Fitting a nanobody to a GFA family protein

How can a binder cover methionines, prolines and aromatic rings without stranding the charged groups that lie among them? That is the chemical problem at this site on a GFA family protein from Sphingomonadaceae. The structures and binding outcomes here are computed, not measured.

Target sequence: MIIASCHCGGVELELPRAPEEILQCNCSICRKSGFMGVYYRDGEVAVRGAVDGYVRSDMAEPPCMTMWRCKTCGILTHWTLLDEWPYADMPRPDRMGVNARLLDPALIEGLPVQHNDGASM

Starting nanobody, the first lead: QVQLVESGGGLVQPRGSLRLSCAASGFTSSFFYMSWYRQAPGKEREMVSTIGFFDDEINYSDSVKGRFTISRDNAKNTVYLHMNSLKPEDTAVYYCNAFSFHHRPWGQGTQVTVSS

Predicted structure:
């Protein structure tokens, strides 16, 4: 059991296991927010505390992802896919993302970093 | 730059086999929902198979279940479609697709023709 938290402590994420690699994307929201992606199955991360959502407006149409942040300190904590999946031609992925910056640095130091050229996608 | 390049298509006899390859660059494919689609002349593009971030996120359309197998080689950043027991109705252009949640890059396609 691993606890990650925002800066003020108002939002806590309970992770079932330590991450094994990081996805670093260069798309505009990741660049502007500093989000570093570690991934889990939908529903296996417990989220406690008050969050605000932003459904990404820069997405493939129709939008499918909400970026969540702590309601108090504004730290971007995680993302989830919409429950009503908008793409009829593919199943909804079993995935959510956690901002690795919220984890103890010891858990993420030295992990392989995979670079995604999201700005070119 | 993000690219998907399909290969391995060709002409094959009924009940034959082919292996399609989708080589990805500019992103790590194991972090994405990777799919094979196909489009026959005069028909809409349809999903054939998907492989997600987790190994149990493998799906097949009913028309290919038991005959096709999707797999990946993370060292080569490549996704495969192993096609067995091929039928004339499998004749189509096969496309590789990555779903990155804000983009859906597609390959150029590879033709599979199953002779009757």

Residues are numbered sequentially along each chain, not by an antibody scheme. All replacements are in the nanobody, and target residues are marked as such.

Problem 1. What does F31H/N59G, in CDR1 and CDR2, do to the starting design? Solution. Predicted binding stays about level, so the lead stands. H31 gains a hydrogen bond to target E21 but gives up the phenyl ring's packing against target I22, Y39 and Q114, perhaps an even trade. N59 only grazes target P91, leaving glycine little to lose.

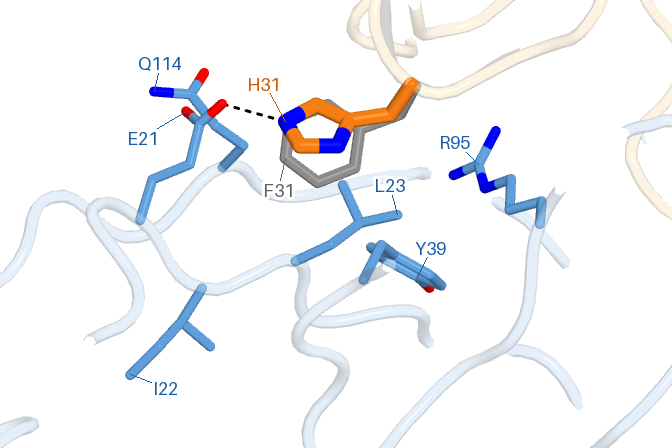
F31H, with the old side chain gray, the new one orange, and target residues including E21, L23 and Y39 blue. Only one of the repeated predictions is pictured each time, with dashes for its possible hydrogen bonds; some don't hold up in repeat predictions, and the text doesn't count them.

Problem 2. How does F32M/R104Y, in CDR1 and CDR3, fare? Solution. It is predicted to diminish binding greatly and is dropped. In the lead, F32 rests against target N116 and R104 forms a salt bridge with target D89. Tyrosine cannot supply that charge, but the variant cannot be placed reliably, so its contacts and the cause remain uncertain.

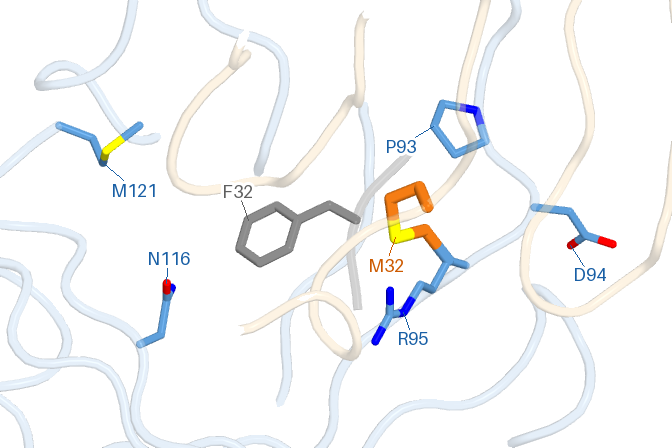
F32M near target R95, N116 and M121.

Problem 3. What follows from S30R/Y33N, both in CDR1? Solution. The pair is predicted to boost binding and becomes the current lead. S30 has no stable partner, whereas R30 reaches target E21 in a salt bridge. Y33 spreads over target M90, P91 and P93; the smaller N33 keeps only P93, while nanobody T50 now meets target P91. Charge pairing, relief of crowding or both may be responsible.

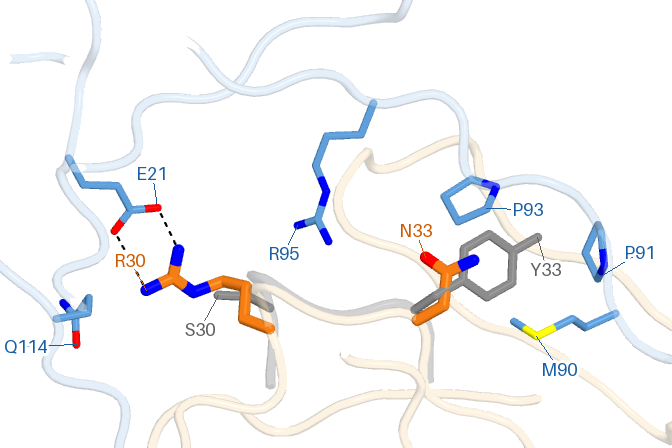
S30R/Y33N with target E21, M90, P91 and P93.

Problem 4. What happens with N33Y/D55E, in CDR1 and CDR2? Solution. Predicted binding falls sharply, and the lead is kept. Tyrosine regains target M90 and P91, while neither acid at 55 finds a lasting partner. Elsewhere, nanobody F32, F54 and F99 lose target N116, D94 and C64, respectively. The bulky ring may disturb its neighbors' fit, though D55E could contribute.

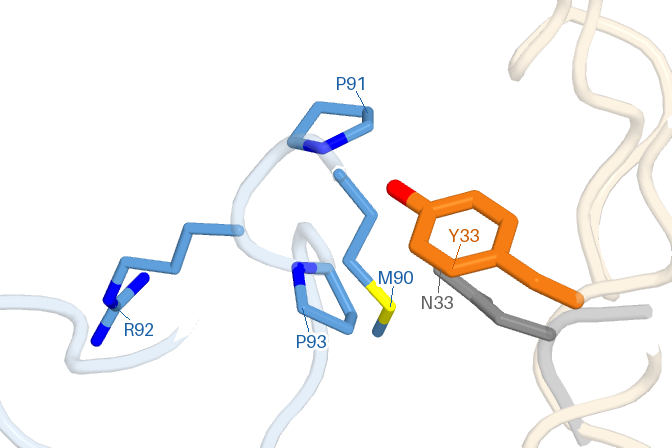
N33Y beside target M90, P91 and P93.

Problem 5. How does G26F/E57L, in CDR1 and CDR2, compare with the current lead? Solution. It is predicted to diminish binding and is set aside. G26 forms a backbone-to-backbone hydrogen bond with target D117, which F26 only brushes. L57 lies against target R41 and D94 but cannot reproduce glutamate's hydrogen bond to the latter's backbone. Nonpolar bulk seems a poor substitute for these polar links.

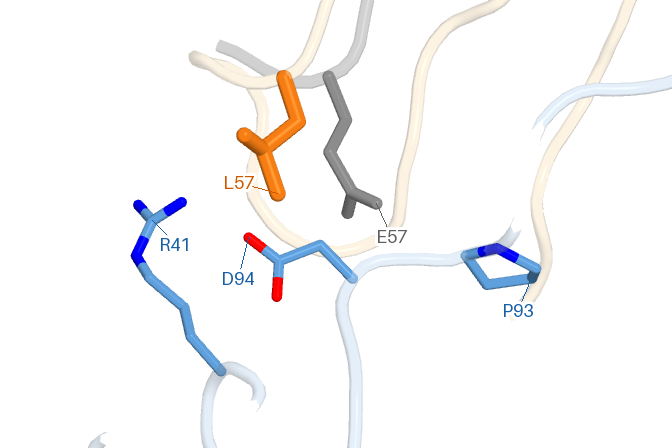
E57L with target R41, P93 and D94.

Problem 6. What is the effect of F54Y/H103N, in CDR2 and CDR3? Solution. The prediction hardly moves, leaving the lead in place. F54 sits against target Y40, R41, D94 and R95; Y54 instead hydrogen-bonds to target E21. N103 preserves histidine's packing on target M121 and its hydrogen bond to that backbone, suggesting that either polar side chain can serve.

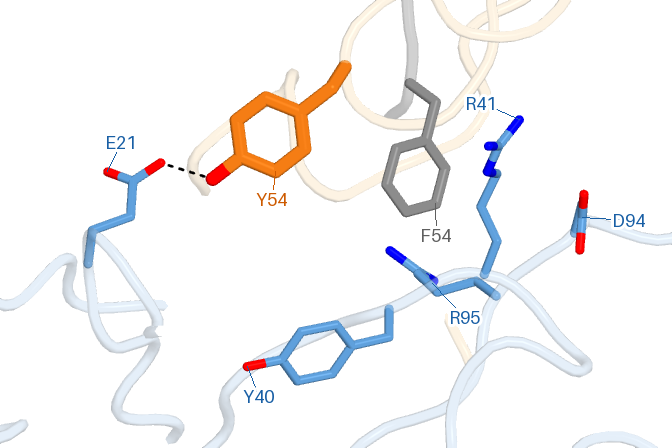
F54Y with target E21, Y40, R41, D94 and R95.

Problem 7. What does N59Y/S100V, in CDR2 and CDR3, bring? Solution. A boost in binding is predicted, making this the current lead. Y59 packs against target P91, which asparagine scarcely reaches; aromatic faces often suit proline rings. V100 keeps serine's contact with target M121 but offers the methionine a more hydrophobic partner. Nanobody Q1 and V2 also engage target D117. Either replacement could underlie the gain.

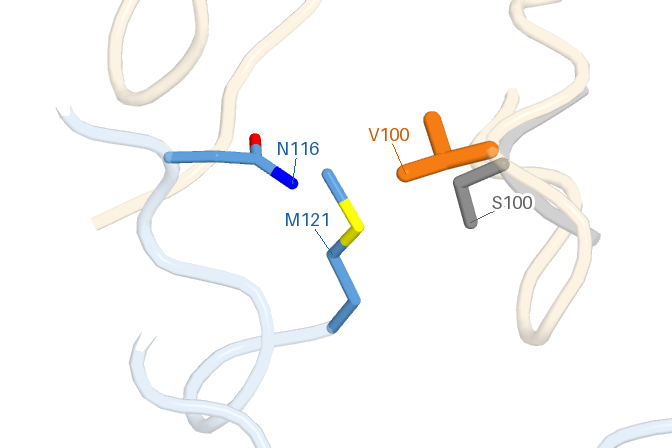
S100V beside target N116 and M121.

Problem 8. How does R30K/F53D, in CDR1 and CDR2, perform? Solution. The pair is predicted to diminish binding and is not kept. K30 maintains the salt bridge to target E21. D53 forms one with target R95 but loses phenylalanine's contact with target Y39, and nanobody F101 loses target P93 and R95. The new ion pair may not repay the lost aromatic packing, although lysine's share is unknown.

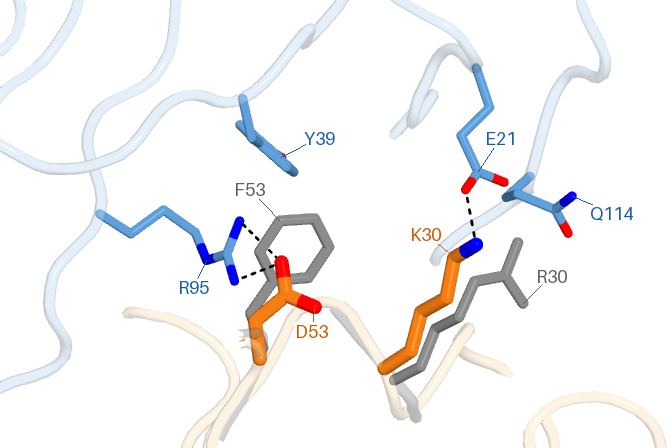
R30K/F53D with target E21, Y39 and R95.

Problem 9. What results from T28L/Y59N, in CDR1 and CDR2? Solution. Binding is predicted to be much the same, so the lead holds. L28 retains threonine's contact with target Q114 and adds a backbone hydrogen bond to target N116. N59 largely withdraws from target P91, and several links to target D117 vanish. Gains and losses may cancel, or Y59 may contribute little.

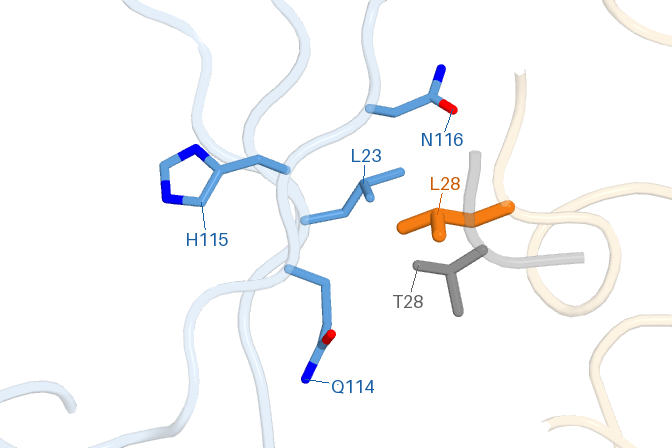
T28L near target L23, Q114 and N116.

Problem 10. What about R30E/F99G, in CDR1 and CDR3? Solution. Diminished binding is predicted, and the lead stays. E30 puts a negative charge beside target E21, where arginine forms a salt bridge. F99 packs among target C64, W85, Y87 and M90, while glycine just skims the last. Repulsion and a vacated hydrophobic patch are both plausible costs.

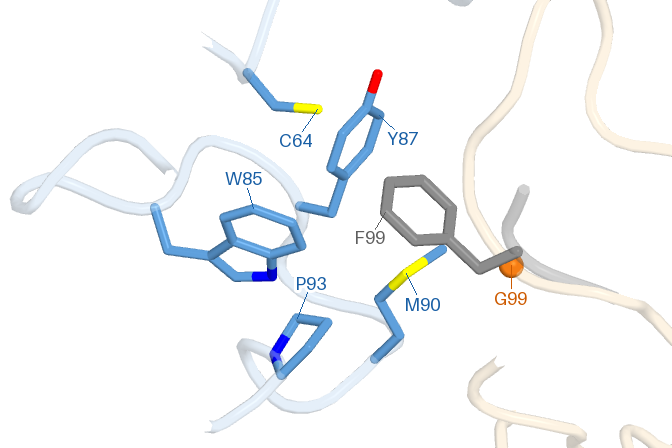
F99G with target C64, W85, Y87 and M90.

Problem 11. How does Y59F/F99A, in CDR2 and CDR3, fare? Solution. This variant is predicted to diminish binding and is discarded. F59 still lies on target P91 without the hydroxyl. A99 reaches target M90 but loses target C64, W85 and Y87. The missing ring at 99 is the likelier cause, consistent with the glycine variant, though neither isolates it.

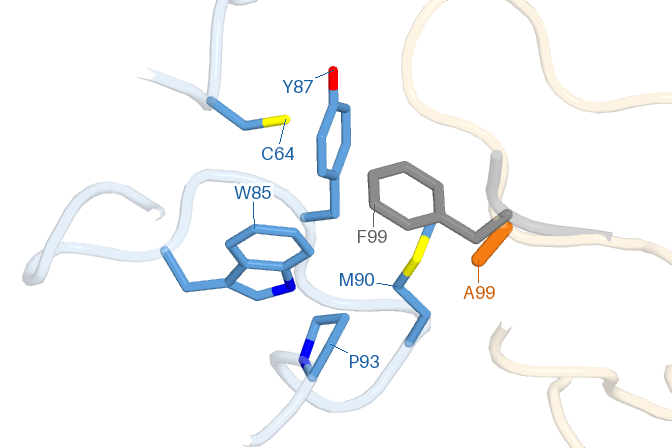
F99A with target C64, W85, Y87 and M90.

Problem 12. What does N33Y/Y59N, in CDR1 and CDR2, do? Solution. Predicted binding diminishes, so neither is adopted. In the current lead, N33 hydrogen-bonds to the backbone of target P91. Y33 exchanges that bond for packing on target M90, P91 and P93, while nanobody N59 and T50 make little or no contact with target P91. Both variants restoring Y33 fall behind, suggesting that a small polar residue fits better.

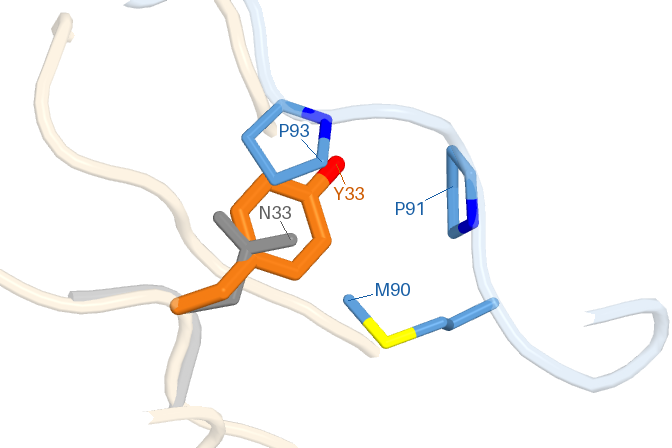
N33Y with target M90, P91 and P93.

Problem 13. What comes of F27P/F32M, both in CDR1? Solution. They are predicted to diminish binding, and the lead is unchanged. F27 touches target N116 and M121; proline instead meets target D117, S120 and M121. M32 loses the ring's packing on target L23 and N116. The hydrogen bonds from nanobody Q1 and G26 to target D117 also disappear, so the rings may help position this loop.

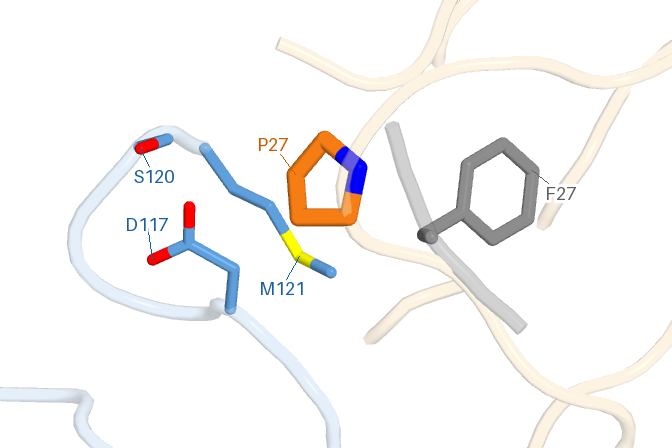
F27P near target D117, S120 and M121, with the old binder overlaid on the new pose.

Problem 14. How does Y59N/R104F, in CDR2 and CDR3, compare? Solution. Binding is predicted to diminish, and the variant is passed over. N59 again loses most contact with target P91. F104 settles against target Y87 and M90 but forfeits the salt bridge to target D89. Since Y59N also appears in a level variant, the lost charge is the stronger suspect.

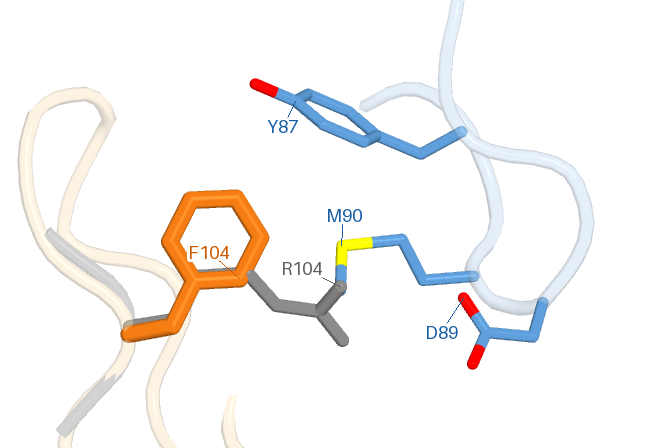
R104F with target Y87, D89 and M90.

Problem 15. What is the outcome of F31H/H103I, in CDR1 and CDR3? Solution. The pair is predicted to diminish binding and is left behind. H31 hydrogen-bonds to target E21 and keeps most of phenylalanine's contacts. I103 still touches target M121, but its hydrocarbon side chain cannot hydrogen-bond to the backbone there. That loss may matter more, given the level results for variants containing F31H or H103N earlier.

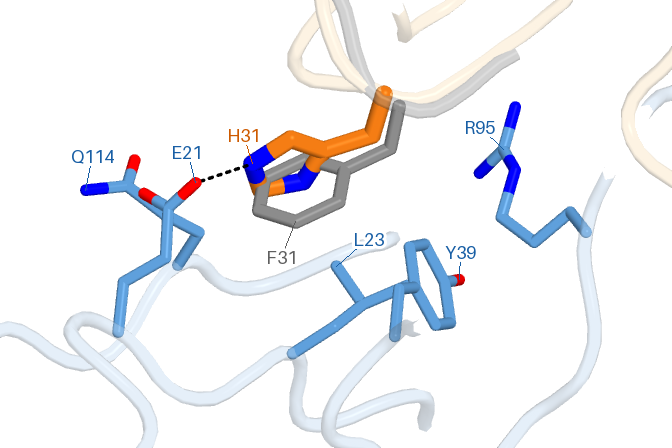
F31H with target E21, L23, Y39 and Q114.

Problem 16. What does F31Y/F32V, in CDR1, produce? Solution. A steep drop in binding is predicted, so the lead remains. Y31 keeps phenylalanine's contacts and adds a hydrogen bond to target E21. The short V32 loses target L23 and N116, and neighboring N33 switches its hydrogen bond from target P91 to R95. Every variant replacing F32 falls behind, which points to that ring without proving it responsible.

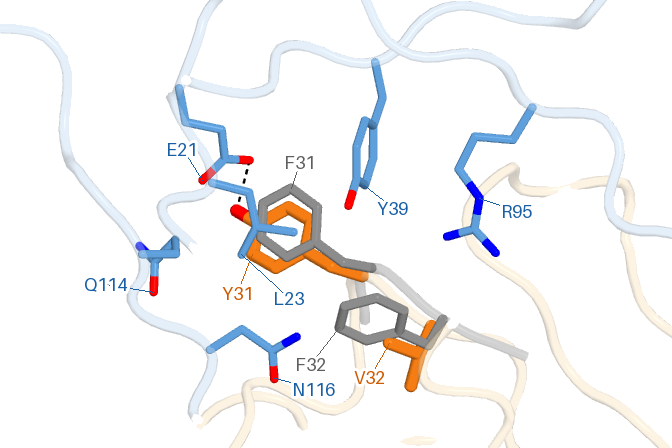
F31Y/F32V with target E21, L23, R95 and N116.

The best design overall is variant 7, carrying S30R/Y33N/N59Y/S100V. It has a confidently modelled interface and is predicted to bind far better than the start.

Final sequence: QVQLVESGGGLVQPRGSLRLSCAASGFTSRFFNMSWYRQAPGKEREMVSTIGFFDDEIYYSDSVKGRFTISRDNAKNTVYLHMNSLKPEDTAVYYCNAFVFHHRPWGQGTQVTVSS

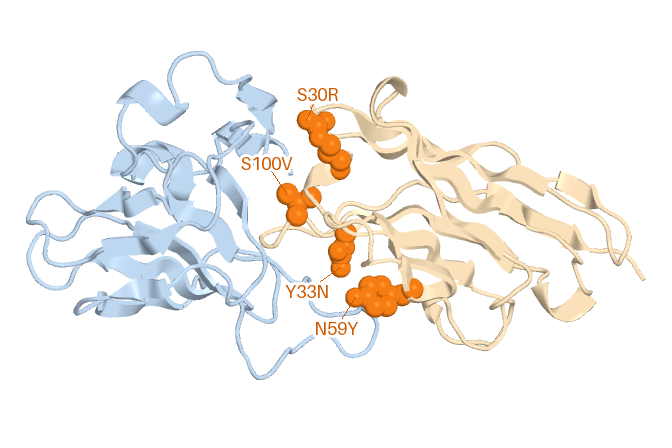
The final complex, with the target pale blue, the nanobody pale orange and side chains differing from the start as orange spheres.

What does this target want? Replacements come in pairs, so each preference is an inference. The predictions favor aromatic packing from nanobody F32 on target L23 and N116, F53 on target Y39 and R95, and F99 on target C64, W85, Y87 and M90. Nanobody F101, never varied, adds packing on target M65, W79 and L81. Positive side chains at nanobody 30 and 104 suit target E21 and D89.

The predictions also favor keeping nanobody G26 and E57, a small polar residue at 33 and a hydrogen-bonding side chain at 103, all of which meet target backbone. Y59 on target P91 and V100 on target M121 are favored as a pair. They argue against an acid at nanobody 30, a bulky ring at 33, removing the rings at 27, 32, 53 or 99, and trading the interface's polar links for hydrophobic contact alone.